# Changing a minibinder against YhcF

The target is YhcF, a GntR-family DNA-binding transcriptional regulator from Pseudonocardiaceae.

Target sequence: MMSEEPGLARYEQVAESIRRAIRSGKLKPGEQLPSSRELAKEHDVAMNTAQRAVSTLRDEGWLVVRPTVGAFVNSTIPEGSPDLRETVASLQETVTELQRRLADVESAIGVRTPAE

Starting binder, our first reference: SRQMLLRFLARIRRELRRFLAQLNELMRIAERQGAPEEEFEDLRRIKRQIYDILARISASEAILNQ

This is the structural model for those sequences.
């Protein structure tokens, strides 16, 4: 079945792509985004779909729109917006090291560990 | 050295509880921001690993306190 709002999933996809670029640092604070026309070409969507994605990101605090100039990555990205990939990797490394240290203790006191 | 091992395990337990608090906060932030499901799966996997470590610490403490 076709959706009642053509392009609904598409504008969400465009918005998420831009959020990921900001989180990863490919788009830096204060950097100007491509125009809505260029975004539409890049994502193979209608221009109104790209404009909707930009408006959504502005309303969420990711972008600031300067009339007649364009859209820019907000310098004050919402507080508590971590780079989840980097944070997850760091936590995983720490957990792995703690597992190794605990295994040493377990061996020293004779605790049976799961097969490994 | 039994007391040294118990102090070491207590430090690790405390550190892991801080990590759990951080991980839970990250999950709340990620939910508000609409993060993709893959990132939630990674956070849940790490959370399970932490709980496993805490259980192993408890088992070791029980042996050391006998």

All structures and binding effects here are model predictions, and experiments might show something different.

## Design 1

The binder's Ile53 rests against target Gln99, while its Arg56 touches Leu102 and forms a salt bridge with Glu106. What does Ile53→Thr/Arg56→Ser do? Predicted binding is greatly reduced, and no reliable bound arrangement emerges. Two short polar side chains may cover the target helix too poorly, though we cannot separate their effects.

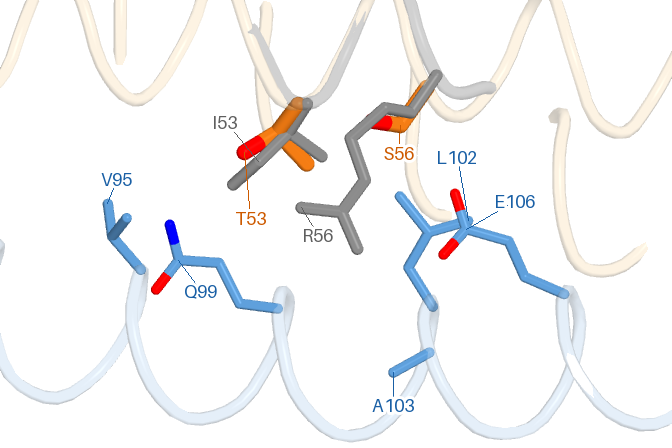
Ile53→Thr/Arg56→Ser overlaid on the reference pose, with old side chains gray, new ones orange, and target residues, including Gln99, Leu102 and Glu106, blue. These views use one predicted model apiece and draw its polar contacts as dashes; only those that persist from model to model count as bonds in the text.

## Design 2

What about Phe19→Asp/Pro36→Thr, where Phe19 lies against target Leu91 and Thr94, and Pro36, in the binder's loop, has no lasting contact? The pair comes out ahead in the prediction and becomes the reference. Asp19 still meets Leu91, and Thr36 grazes target Arg23. These contacts do not explain the gain.

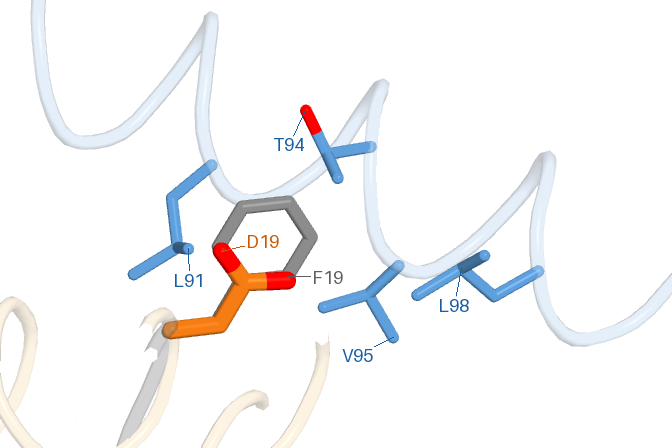
Phe19→Asp beside target Leu91, Thr94, Val95 and Leu98.

## Design 3

Glu39, on the binder's second helix, now has no steady partner. Does Glu39→Ile matter? This design is predicted to bind more tightly, so we carry it forward as the reference. Ile39 settles against target Arg85, and binder Leu26 gains target Val88. A branched hydrocarbon plausibly suits the nonpolar stem of that arginine and its hydrophobic neighbors.

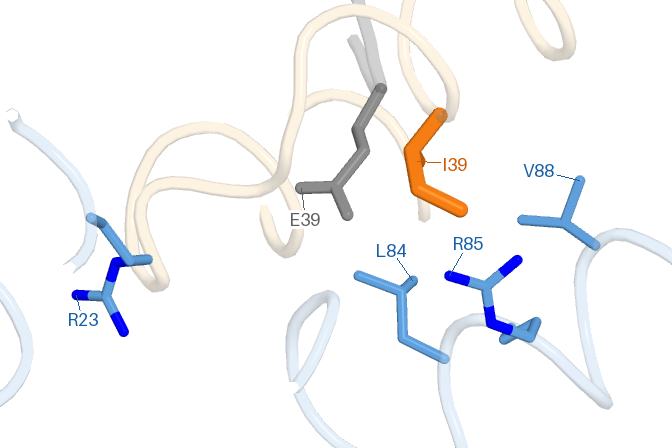
Glu39→Ile with target Arg23, Leu84, Arg85 and Val88.

## Design 4

Binder Glu15 touches target Leu98 and pairs with Arg101, much as Arg56 does with Leu102 and Glu106. How does Glu15→Ile/Arg56→Thr fare? It is far inferior by the score, and the binder cannot be placed with confidence. Neither new side chain can form a salt bridge, and losing both bridges at once may be too costly.

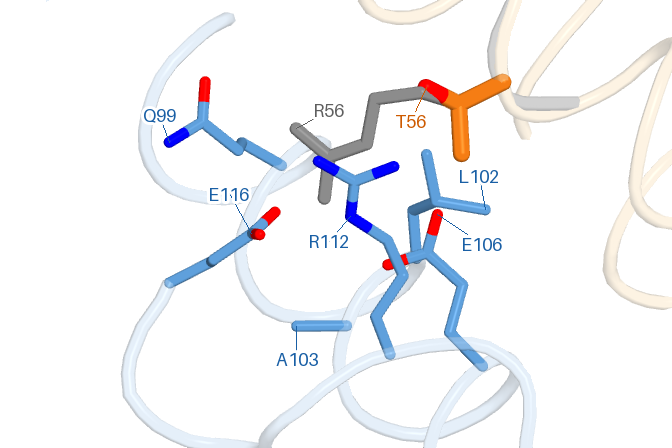
Arg56→Thr overlaid on the reference pose near target Leu102, Glu106 and Arg112.

## Design 5

Binder Arg45 and Gln49 both hydrogen-bond to target Gln92. What would you expect from Arg45→Lys/Gln49→Ser? The design is predicted to bind much more weakly. Lys45 finds no stable partner, Ser49 only brushes target Val95, and binder Glu15 loses its salt bridge. Keeping charge and polarity is apparently not enough when the shorter side chains no longer engage Gln92.

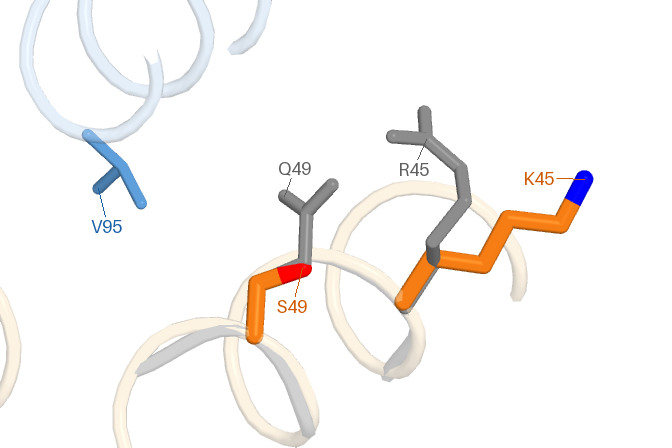
Arg45→Lys/Gln49→Ser with target Val95.

## Design 6

Leu23, on the binder's first helix, sits against target Leu91. What follows from Leu23→Ala? Predicted binding is essentially unchanged, and the reference stays. Ala23 hardly reaches Leu91, but other binder residues, such as Asp19, may cover it well enough.

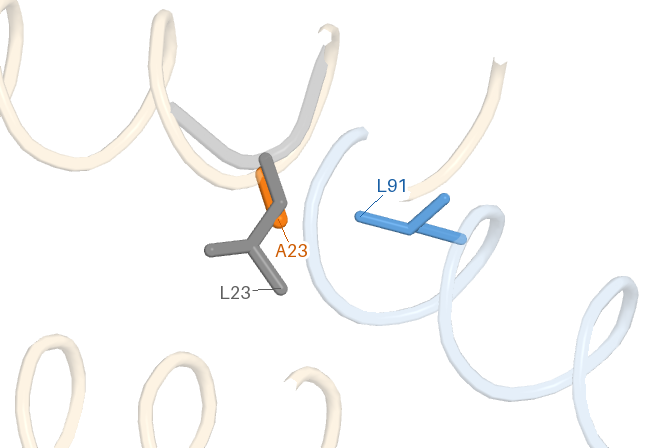
Leu23→Ala opposite target Leu91.

## Design 7

With Leu23 on target Leu91 and Ile29 just skimming target Leu84, where does Leu23→Trp/Ile29→Trp land? It comes out about level in the prediction and is set aside. Trp23 keeps Leu91, and Trp29 makes fuller contact with Leu84. There seems to be room for large rings here, but little reward.

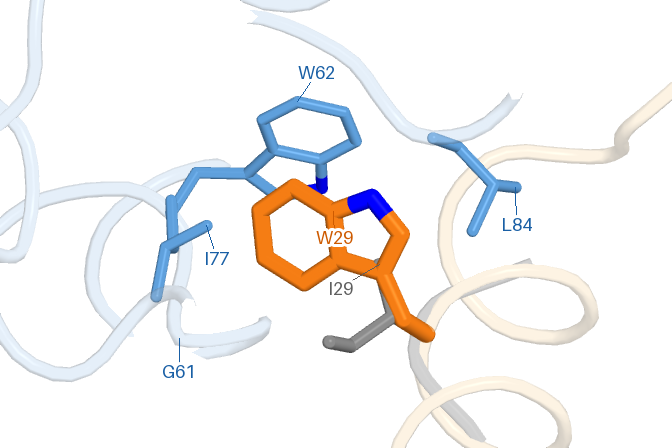
Ile29→Trp among target Gly61, Trp62, Ile77 and Leu84.

## Design 8

Near the binder's end, Ile63 contacts Val111 in a target loop. Does Ile63→Met shift anything? By the score, hardly at all, so Ile63 stays. Methionine meets the same valine, suggesting that either hydrophobic side chain serves.

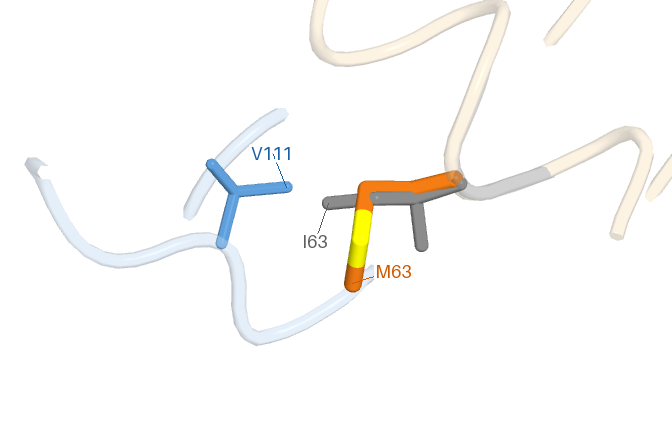
Ile63→Met next to target Val111.

## Design 9

Binder Leu26 nestles against target Thr87 and Val88. How is Leu26→Phe received? It falls far behind in the prediction. The ring keeps Thr87 but trades Val88 for Leu84, while farther along the same binder helix, Ile12 and Glu15 lose contacts. The rigid ring may fit poorly enough to nudge the whole helix.

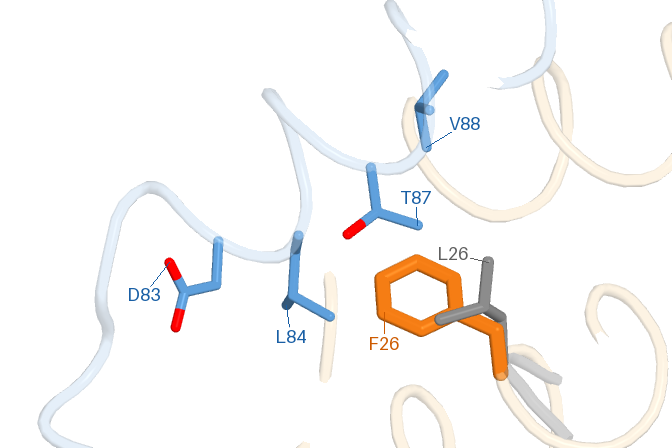
Leu26→Phe with target Asp83, Leu84, Thr87 and Val88.

## Design 10

Binder Phe8 covers target Val105, and Ile12 meets Leu98, Arg101 and Leu102. What happens with Phe8→Ile/Ile12→Tyr? Predicted binding is about the same, and neither change is kept. Tyr12 retains those partners, while Ile8 only grazes Val105. The changes could each be neutral or could offset one another.

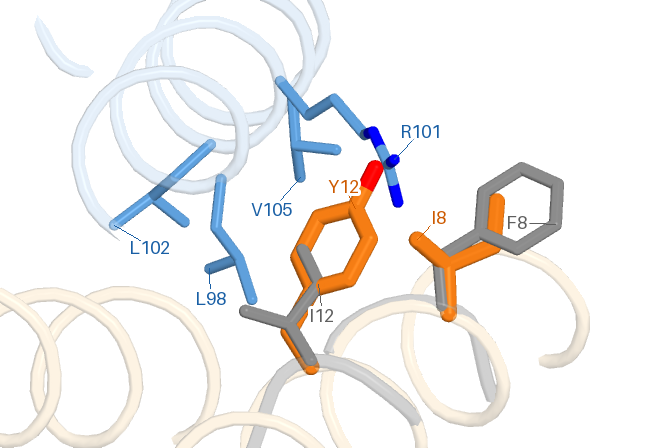
Phe8→Ile/Ile12→Tyr facing target Leu98, Arg101, Leu102 and Val105.

## Design 11

Besides touching target Leu102 and pairing with Glu106, Arg56 lies near the like charge of target Arg112. Which way does Arg56→Trp go? Predicted binding is sharply reduced. Trp56 lies against Leu102, Val105 and Glu106 without a salt bridge, and binder Leu9, Ile12 and Asp19 lose contacts. Its bulk may disturb how the first helix sits.

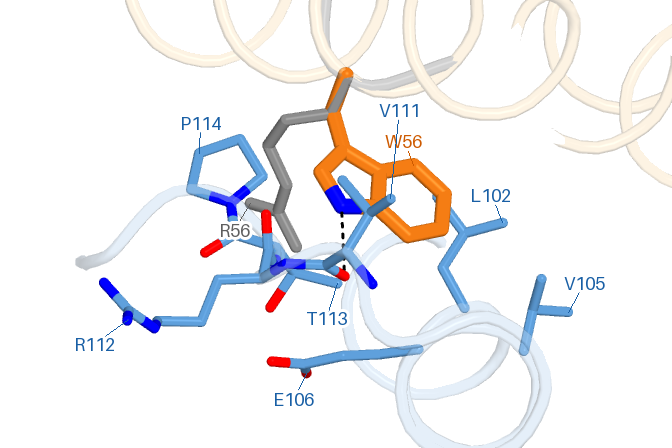
Arg56→Trp near target Leu102, Val105, Glu106 and Arg112.

## Design 12

Binder Asp19 touches target Leu91 and Val95, whereas Arg32 has no regular partner. What does Asp19→Gln/Arg32→Glu bring? It roughly ties by the score, leaving the reference in place. Gln19 meets Leu91 and Thr94, and Glu32 remains unengaged. Position 19 probably does not require a negative charge.

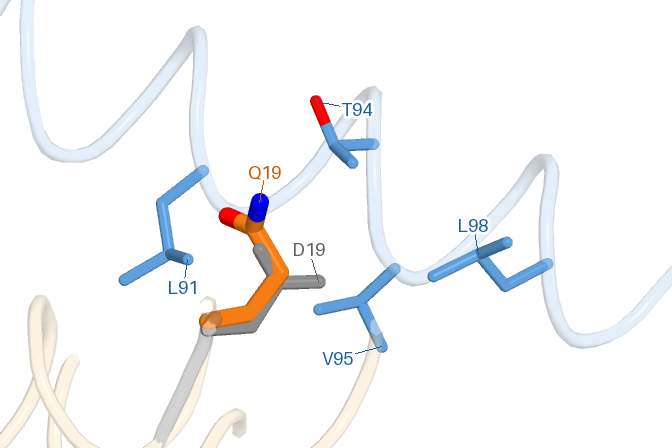
Asp19→Gln alongside target Leu91, Thr94, Val95 and Leu98.

## Design 13

Leu23→Ala/Arg56→Ala shortens the binder's leucine on target Leu91 and its arginine on Leu102 and Glu106. What is your guess? Predicted binding is nearly unchanged, and the reference stands. Both alanines make only faint contact with the old partners. The Glu106 salt bridge thus looks dispensable, so the earlier losses may owe more to tryptophan's bulk or to the accompanying changes at 53 and 15. Alanine also favors a helix more than serine or threonine does.

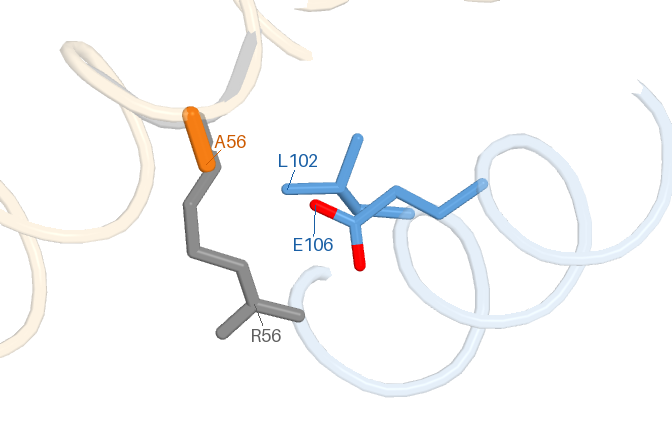
Arg56→Ala with target Leu102 and Glu106.

## Design 14

Asp19 rests on target Leu91 and Val95, and Gln33 lightly brushes target Ser81 and Leu84. How does Asp19→Tyr/Gln33→Arg compare? The prediction puts it about even with the reference, which we keep. Tyr19 spans target Leu91, Thr94 and Leu98. Arg33 contacts target Pro82 and Leu84 and hydrogen-bonds to the backbone of Asp59 and Pro82. Packing lost at binder Ile12 and Leu26 may cancel these additions.

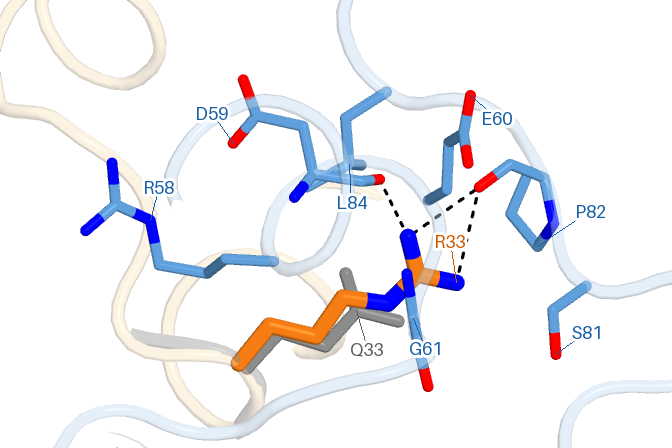
Gln33→Arg among target Asp59, Ser81, Pro82 and Leu84.

## Design 15

Binder Glu38 makes no persistent contact with the target. Will Glu38→Asn register? Predicted binding barely moves, and Glu38 is retained. Asn38 has no steady partner either, which likely explains the indifference.

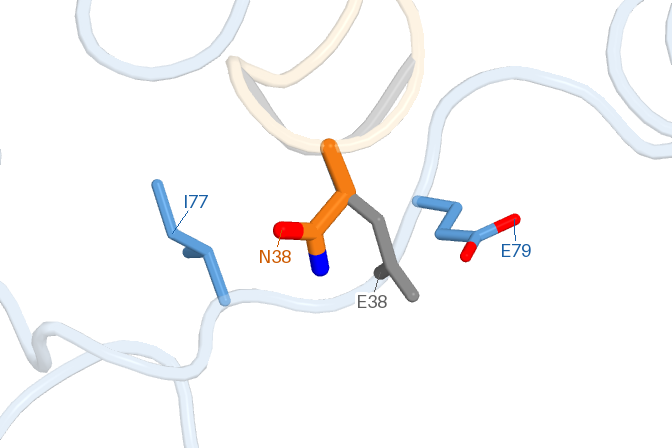
Glu38→Asn with target Ile77 and Glu79.

## Design 16

Binder Phe8 leans on target Val105, and Leu16 on target Leu98. What comes of Phe8→Ile/Leu16→Ala? Predicted binding is improved, making this the new reference. Ile8 holds Val105, Ala16 scarcely reaches Leu98, and binder Leu5 gains target Ala108 and Ile109. Smaller side chains may let the first helix settle more favorably, although neither change is tested alone.

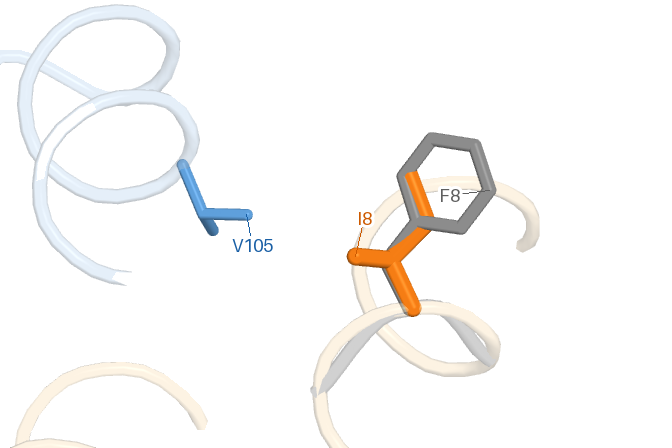
Phe8→Ile against target Val105.

## What the target wants

The best design overall carries Phe8→Ile/Leu16→Ala/Phe19→Asp/Pro36→Thr/Glu39→Ile. It is far superior to the start by the score, and its interface is predicted with confidence.

Final sequence: SRQMLLRILARIRREARRDLAQLNELMRIAERQGATEEIFEDLRRIKRQIYDILARISASEAILNQ

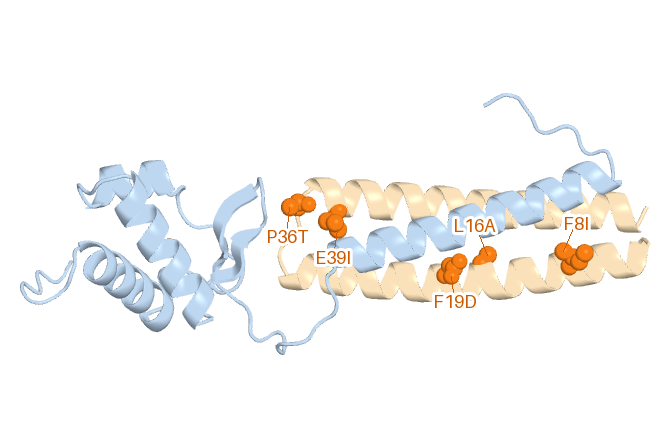
The whole final complex, with the target pale blue, the binder pale orange, and side chains that differ from the start as orange spheres.

The predictions favor two binder helices laying mostly aliphatic side chains along the target helix from Leu84 to Ile109. At one end, binder Leu26 and Leu43 cover target Val88, while Ile39, preferred over glutamate, meets Leu84 and Arg85. In the middle, binder Ile12, Ile46, Ile50, Ile53 and Ile57 line the stretch from Leu91 to Leu102. At the other end, binder Leu5, Ile8, Leu9 and Leu64 cover Val105 through Ile109, and Ile8 is favored together with a small Ala16.

The favored designs also keep polar side chains with enough reach: Arg45 and Gln49 for target Gln92, and Glu15 for target Arg101, though the evidence comes from paired changes. Binder positions 19, 23 and 63 appear more tolerant.

The predictions argue against phenylalanine at 26, tryptophan at 56, shortening both partners of Gln92, and combining a small polar residue at 56 with the loss of Ile53 or Glu15. Added contact at one position does not ensure tighter predicted binding, especially when packing is lost elsewhere.